The target is a bacterial transcriptional accessory protein, possibly a single domain of it, with this sequence: MEDDKRPKGQINIDLKEDIAQGIYSNLAIITHSSAEFVLDFVRVMPGVPKAEVKSRIILTPEHAKRFMNALKDNISKFESMHGQIKKTDDGGPMMPMNFGGPTAQA

The starting design is an 84-residue minibinder: SNLDDFTPEEIENLVEQIVEHARKQIKKYGGDASIVGDPLKDKDGNKYRLVIYENKDGSIEAELSIIPKGSTTPIVKRYLLREN

The two are predicted to dock like this:
């Protein structure tokens, strides 16, 4: 039985309960190939010896770039309302060098 | 914050786990990797930054910079993620 006569191509978003609670992440490992970006979201905590990947998101290169820009725009809106997000000792200083990941030693 | 409660040993172990994960992913996907996160600070006040880069010969390395409290001179460790 189908009472929903939506046009072809209509997308509905459904948020399942086990997803709605979300995943806290304070570390991400981003890997790419020519075909895709893989975002591994990790939670690290003092006193916990293993850091587990809590969620993996796979994006095409184009979508990864669009995601980056959308996040930047949303952060700009946040800062307009709440003030600049506090600086940390990380990536803002003079050593934000990241051009890729090396390979494991043999 | 809670992230300032790491011991130096815990951070070294975490770095090894990140490096191994990145190494496996680069091998599987044949590409490159980056790390996103706050620089870590241990309970002794040492600061840690991990960066992944590709060398001119095509090899990929992770570089861990450890800046002891009160110092500007980093102690550097390098991990090979992909051979040339």
């Amino acid at each position: 039985m189908e009472d929903d006569k939506r046009p072809k191509g209509q997308i509905n978003i459904d948020l399942k309960e086990d997803i709605a609670q979300g995943i806290y992440s304070n570390l991400a490992i981003i890997t790419h190939s020519s075909a895709e970006f893989v975002l591994d979201f990790v939670r690290v905590m003092p006193g916990v010896p293993k850091a587990e990947v809590k969620s993996r998101i796979i994006l095409t290169p184009e979508h990864a770039k669009r995601f980056m820009n959308a996040l930047k725009d949303n952060i700009s809106k946040f800062e307009s309302m709440h003030g600049q997000i506090k600086k940390t000792d990380d990536g803002g200083p003079m050593m934000p060098m990241n051009f890729g990941g090396p390979t494991a030693q043999a | 914050s809670n992230l300032d409660d790491f011991t130096p040993e815990e951070i070294e172990n975490l770095v090894e786990q990140i490096v191994e994960h990145a190494r496996k992913q680069i091998k599987k996907y044949g590409g490159d990797a980056s790390i996103v996160g706050d620089p870590l600070k241990d309970k002794d006040g040492n600061k840690y930054r991990l960066v992944i880069y590709e060398n001119k010969d095509g090899s990929i390395e992770a570089e861990l910079s450890i800046i002891p409290k009160g110092s500007t001179t980093p102690i550097v460790k390098r991990y090979l993620l992909r051979e040339n």

The site centres on a target strand running from Asn26 to His32. The binder's first strand pairs with it through backbone hydrogen bonds, while the binder's first helix lies across target Leu27, Ile29 and Thr31. That helix and the loop before it also hold a target loop spanning Val44 to Ala51. All structures and binding effects here are computed rather than measured, and may be mistaken. Each mutant is built on, and compared with, the best design so far, called the incumbent.

The first mutant carries L81F, in the binder's fifth strand, where Leu81 has no steady target contact. The swap is predicted to be severely damaging. The mutant cannot be placed reliably on the target, so contacts offer no explanation; perhaps the larger ring disturbs the binder's own fold.

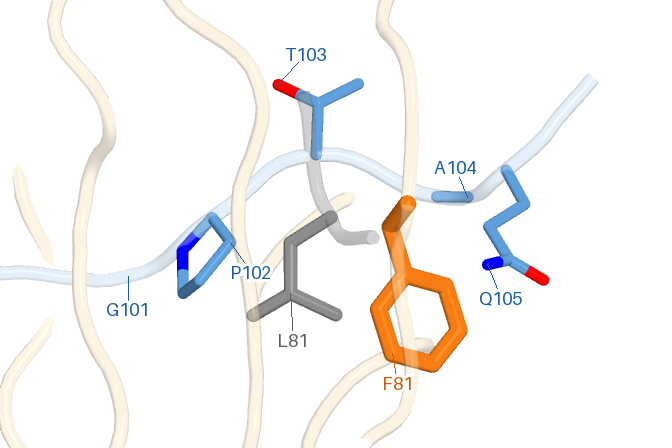
L81F, overlaid on the earlier design's pose, with the old side chain gray, the new one orange and target Gly101 to Gln105 blue. The close-ups each come from a single predicted structure, whose polar contacts are dashed; the text follows the consensus of the predictions, so the two can differ.

Next come E10D, Q17H and R82Y. In the binder's helix, Glu10 rests on target Pro46 and hydrogen-bonds to the Gly47 backbone, while Gln17 bonds to the backbone of target Pro49 and Ala51. Arg82, in the binder's fifth strand, has no regular partner. The mutant ranks lower, with an uncertain binding geometry. The shorter helix side chains may fail to reach the target loop.

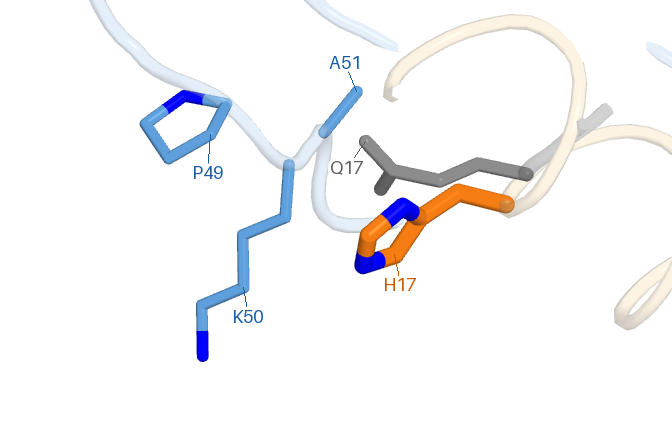
Q17H beside target Pro49, Lys50 and Ala51.

D38L alone alters a binder loop residue that grazes target Asn26. It is predicted to be tolerated without gain, and the incumbent stays. Leu38 brushes target Leu27 and the binder shifts, setting its Ile35 against target Ile29 and its Leu40 against target Thr88 and Asp89. Binder Gln17 loses its bond to target Ala51, so gains and losses may cancel.

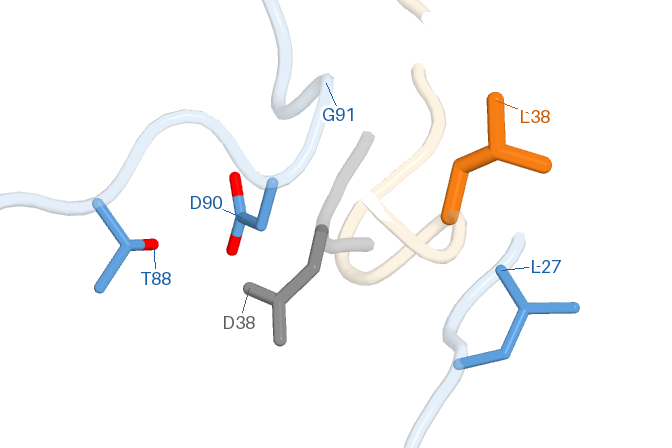
D38L with target Leu27, Thr88, Asp90 and Gly91.

E10D returns with Q17Y and L80Q, again changing two helix residues that bond to the target loop, plus a fifth-strand leucine with no lasting contact. The set is predicted to destabilize the complex, and no trustworthy pose emerges. Tyrosine may be unable to reproduce the bonds of glutamine's amide, though E10D could equally explain both setbacks.

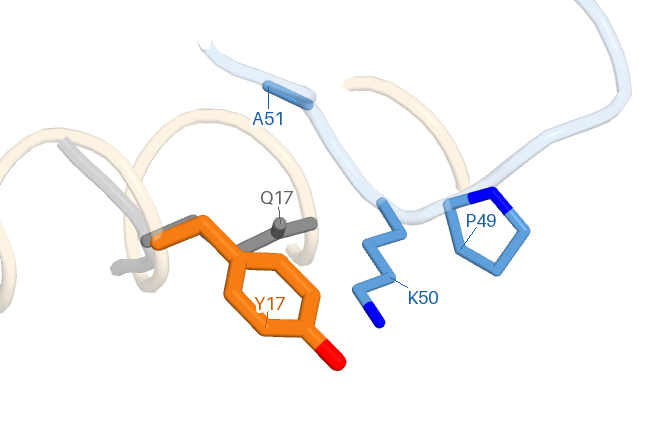
Q17Y next to target Pro49, Lys50 and Ala51.

Another mutant combines F6M, Q25K and E83Q. Binder loop residue Phe6 lies against target Val44, Met45 and Pro46; helix residue Gln25 meets target Thr31 and hydrogen-bonds to Arg56; binder Glu83, near the chain's end, has no steady contact. This mutant ranks lower and its placement is unclear. A lysine facing the positive Arg56 is a plausible cause, but is not tested alone.

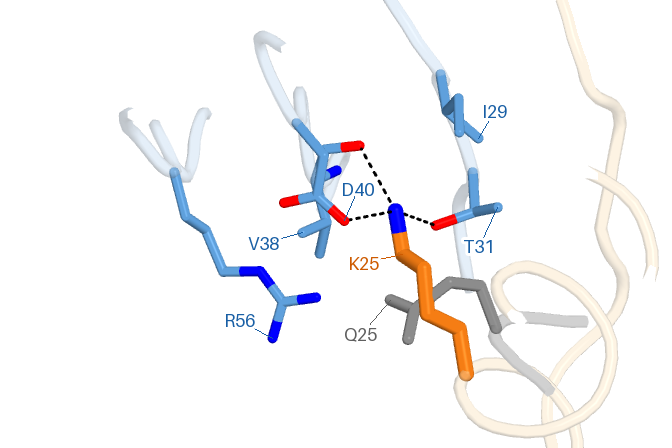
Q25K among target Thr31, Val38, Asp40 and Arg56.

P39T, E61R and L80S change a binder loop proline that skims target Thr88 and Asp89, and two strand residues outside the interface. The ranking hardly moves, and the swaps are dropped. Thr39 lies against target Asp90 in a shifted pose, a contact that apparently adds little.

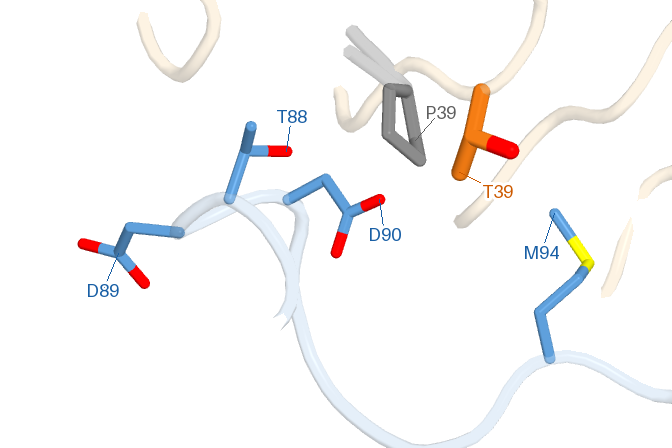
P39T near target Thr88, Asp89, Asp90 and Met94.

Y79F removes a hydroxyl from a fifth-strand binder residue with no consistent target partner. The prediction is neutral, so the starting design remains the incumbent. The pose shifts, but Phe79 finds no partner either, suggesting that the hydroxyl is dispensable.

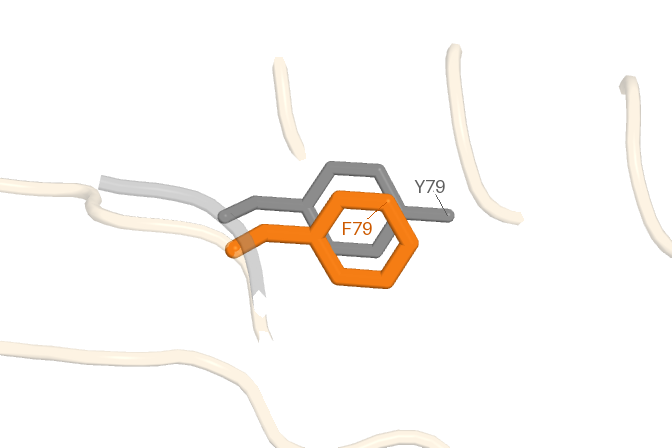
Y79F, with no target residue close enough to draw.

L3M, D32I and A33S arrive together. Binder loop residue Leu3 lightly touches target Asn26, Val44 and Pro46. In the binder's pairing strand, Asp32 bonds backbone to backbone with target His32, and Ala33 grazes target Ile30 and Thr31. The trio is predicted to be advantageous and becomes the incumbent. In the adjusted pose, Met3 brushes target Thr88, Ile32 keeps the backbone bond, and Ser33 hydrogen-bonds to target Thr31. That bond and isoleucine's preference for strands may firm up the pairing, although no single swap can be credited.

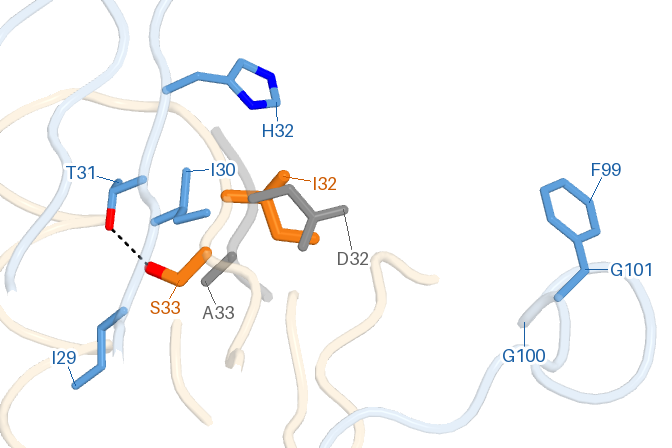
D32I and A33S alongside target Ile29, Ile30, Thr31 and His32.

L40V shortens a residue in the binder's second strand that now leans on target Met94. It is predicted to be tolerated, but is not kept. The binder shifts and Val40 has no steady contact, so the leucine's packing seems expendable.

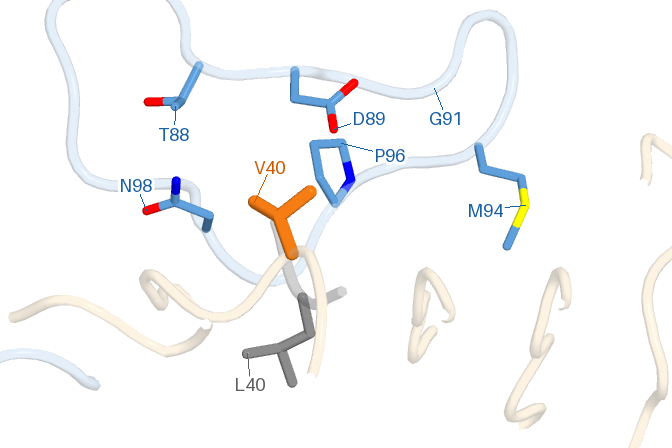
L40V with target Thr88, Asp89, Met94 and Pro96.

The next swaps are V36I, P39D and R49K. Binder Val36 pairs with target Ala28 and presses on Ile30; binder Pro39 now rests on target Gly91 and Pro93, and third-strand Arg49 just reaches that same proline. The mutant ranks far lower. Ile36 preserves its contacts, Asp39 makes a backbone hydrogen bond with target Thr88, and Lys49 disengages, while binder Ile32 moves against target His32. Replacing a rigid proline with an acid near target Asp89 and Asp90 may be the costly step.

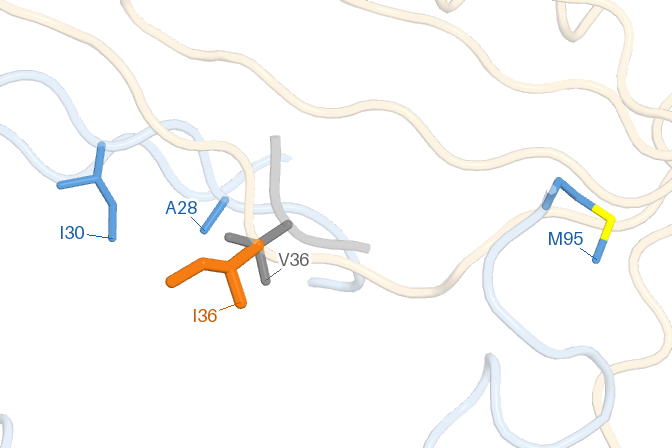
V36I beside target Ala28, Ile30 and Met95.

Q25R, I26Y and D38E follow. The binder's Gln25 still bonds to target Arg56, its helix neighbour Ile26 grazes target Thr31, and its Asp38 skims target Asn26 and Met94. These swaps are predicted to destabilize the complex greatly, leaving no dependable pose. As with lysine, a positive charge at position 25 may repel Arg56, and the bulky tyrosine could add crowding.

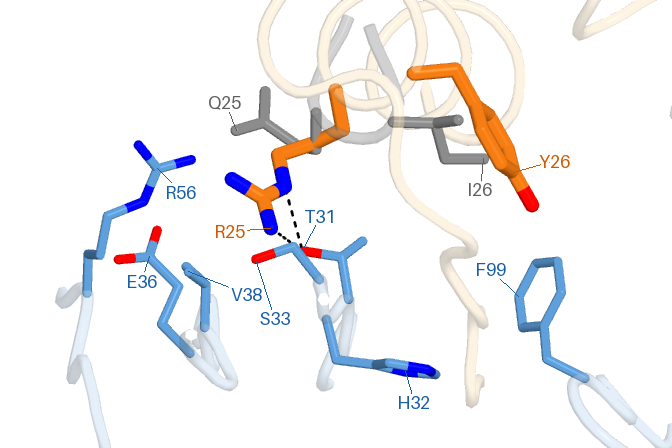
Q25R and I26Y with target Thr31, Glu36, Val38 and Arg56.

P39F, by itself, replaces the binder proline lying on target Gly91 and Pro93. It is predicted to be damaging. The pose changes and Phe39 finds no lasting partner. Proline's fit probably matters once this loop sits against the target; it was only in light contact when threonine was tolerated.

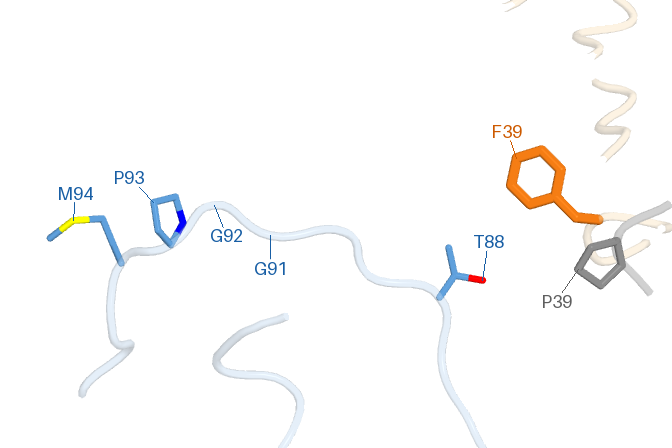
P39F near target Thr88 and Gly91 to Met94.

I32H, S33N and Y48I alter the pairing-strand residues bonded to target His32 and Thr31, plus a third-strand tyrosine that brushes target Gly92. The mutant ranks much lower. Binder His32 keeps the backbone bond and leans on target His32, but Asn33 loses serine's hydrogen bond and Ile48 has no steady contact. Binder Asp5 also slips off target Pro46. The lost bond may matter, as may tyrosine's support of the binder's fold.

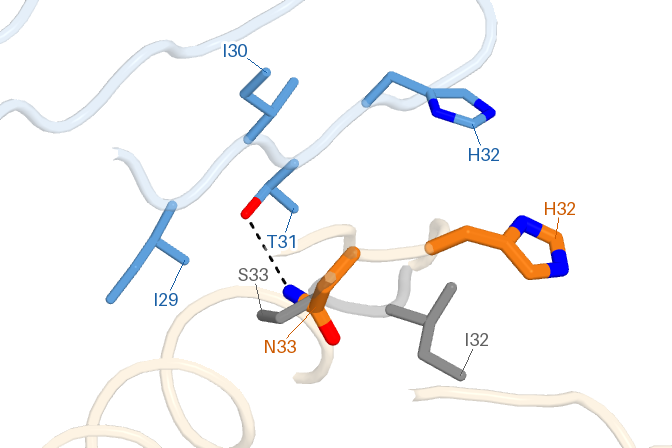
I32H and S33N opposite target Ile29 to His32.

L14P comes with R49E and N55V. Binder Leu14 sits in the helix against target Val44; in the binder's third strand, Arg49 grazes target Pro93 and Asn55 has no regular partner. Heavy damage is predicted. Pro14 still meets Val44, while neither strand residue engages. The shifted binder adds packing on target Leu27, Ala51 and Val53, but its Asp5 leaves target Pro46. Proline lacks the amide hydrogen a helix needs, so strain may outweigh the added contacts.

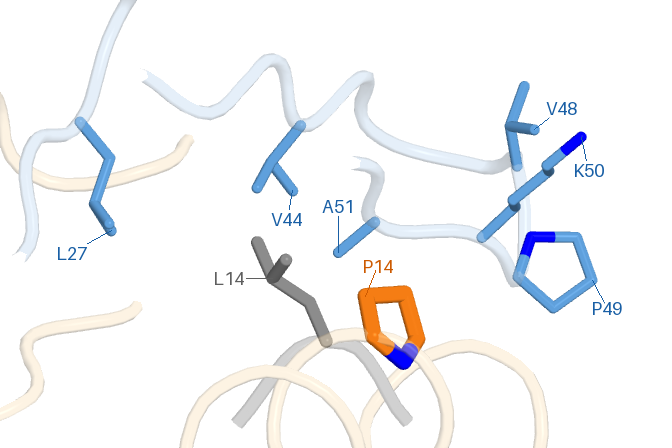
L14P among target Leu27, Val44, Pro49 and Ala51.

D5K, S34W and Y48W change binder residues that respectively rest on target Pro46, pair with Ile30 and skim Gly92. This combination ranks far below the incumbent. Lys5 only brushes Pro46 and Trp48 loses contact. Trp34 keeps its backbone bond and reaches target Pro96, but the pose moves and binder Ile32 and Ser33 lose their hydrogen bonds. The large indole may pry the paired strands apart.

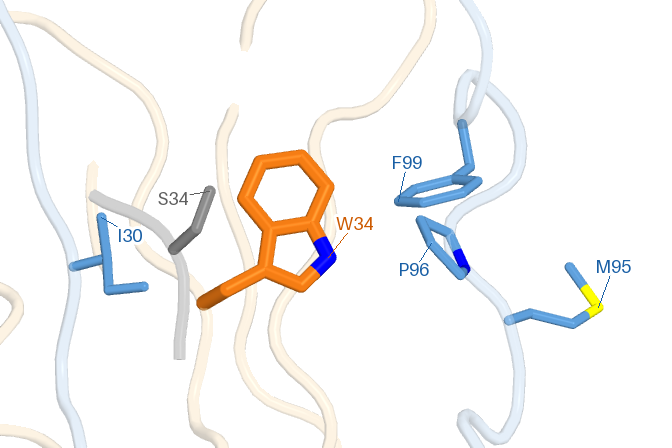
S34W with target Ile30, Met95, Pro96 and Phe99.

F6M and L40V reappear, joined by E54R. Binder Phe6 covers target Val44 to Pro46, binder Leu40 meets target Met94, and third-strand Glu54 has no steady contact. The swaps are predicted to stabilize the complex, and all are carried forward. Met6 retains Val44 and Pro46, Val40 settles on target Thr88 and Asp90, and Arg54 grazes target Gly100. Binder Asn2 takes over from Asp5 at target Pro46, and binder Met3 moves onto target Asn26 and Leu27. Flexible methionine may let the N-terminus seat better, but F6M is never isolated, and L40V alone was neutral.

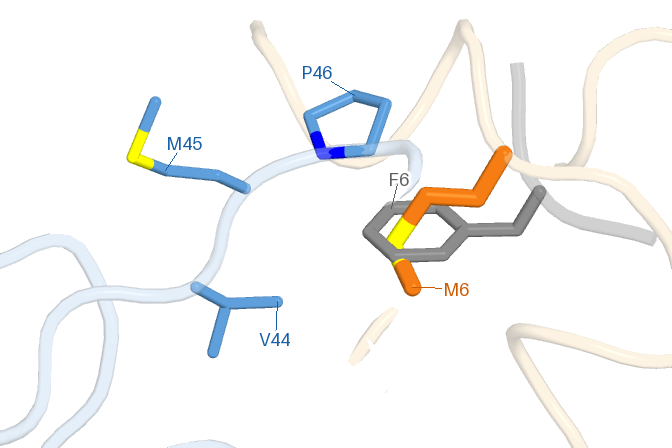
F6M beside target Val44, Met45 and Pro46.

D38L is tried again, with binder Asp38 now grazing target Leu27. This time it ranks higher and becomes the incumbent. Leu38 also touches Leu27 only lightly; binder Asp5 regains target Pro46, and binder Val40 leaves target Thr88 and Asp90. These contacts do not clearly explain the gain, though a nonpolar residue may suit Leu27 better with binder Met3 now lying there. A swap's predicted value can depend on its background.

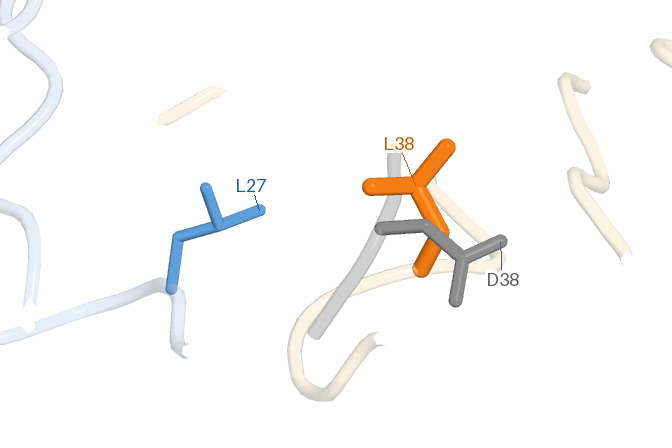
D38L next to target Leu27.

S1M changes the binder's first residue, which has no consistent target contact. It is predicted to be tolerated and no more, so the incumbent stands. Met1 reaches target Pro46, but packing from a probably mobile chain end may be worth little.

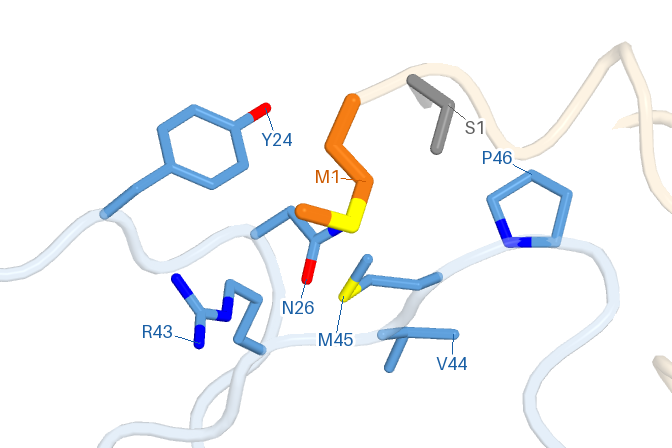
S1M near target Tyr24, Asn26 and Arg43 to Pro46.

S34M, K47Y and Y53Q alter binder strands. Ser34 pairs with target Ile30, Lys47 skims target Asp89 to Gly91, and Tyr53 lies on target Gly101 and Pro102. The mutant is predicted to be damaging. Met34 stays paired and Tyr47 meets target Gly92 and Pro93, but Gln53 disengages and binder Gly31 loses its backbone bond to target His32. Either the missing ring at 53 or the bulk at 34 could be responsible.

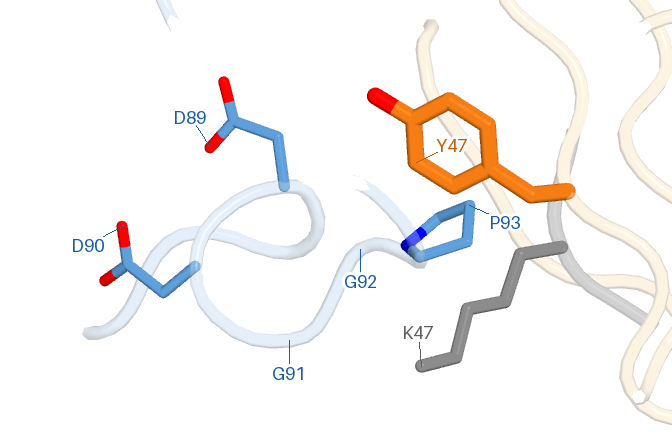
K47Y alongside target Asp89 to Pro93.

The best design overall carries L3M, F6M, D32I, A33S, D38L, L40V and E54R. It ranks far higher than the start, with a confidently predicted interface, and reads: SNMDDMTPEEIENLVEQIVEHARKQIKKYGGISSIVGLPVKDKDGNKYRLVIYRNKDGSIEAELSIIPKGSTTPIVKRYLLREN

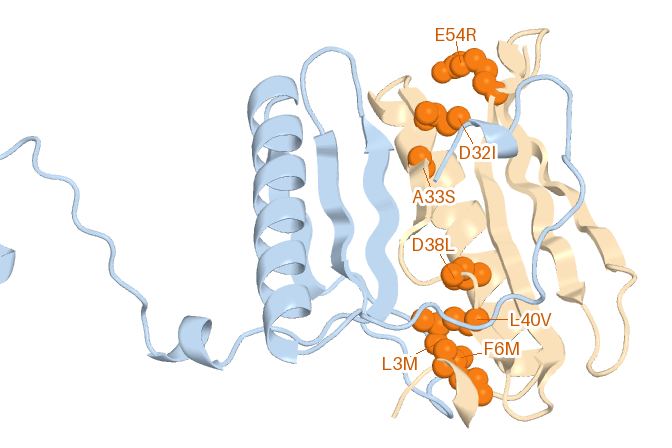
The final complex, with the target pale blue, the binder pale orange and side chains that differ from the start as orange spheres.

Against this target, the predictions favor a binder strand, residues 31 to 36, paired with target Ala28, Ile30 and His32. The preferred version has strand-forming isoleucine at 32, a small hydroxyl at 33 for target Thr31, and a small residue at 34. On the binder's helix, they favor nonpolar Leu14 and Ile18 over target Val44, Leu27 and Ile29. Polar Glu10, Asn13 and Gln17 of that helix bond to the target loop's backbone, while its His21 bonds to target Asp40 and its Gln25 and Tyr29 to target Arg56.

Around this core, the favored binder has flexible nonpolar side chains at 3 and 6 against target Val44, leucine at 38, and an aromatic ring at 53 on target Pro102. The predictions argue against positive charge at binder position 25, proline within the helix, bulk at 34, phenylalanine at 39 or 81, and replacing binder Glu10, Gln17, Tyr48 or Arg49. Of these warnings, only the two about phenylalanine rest on single swaps; the others are inferred from combinations.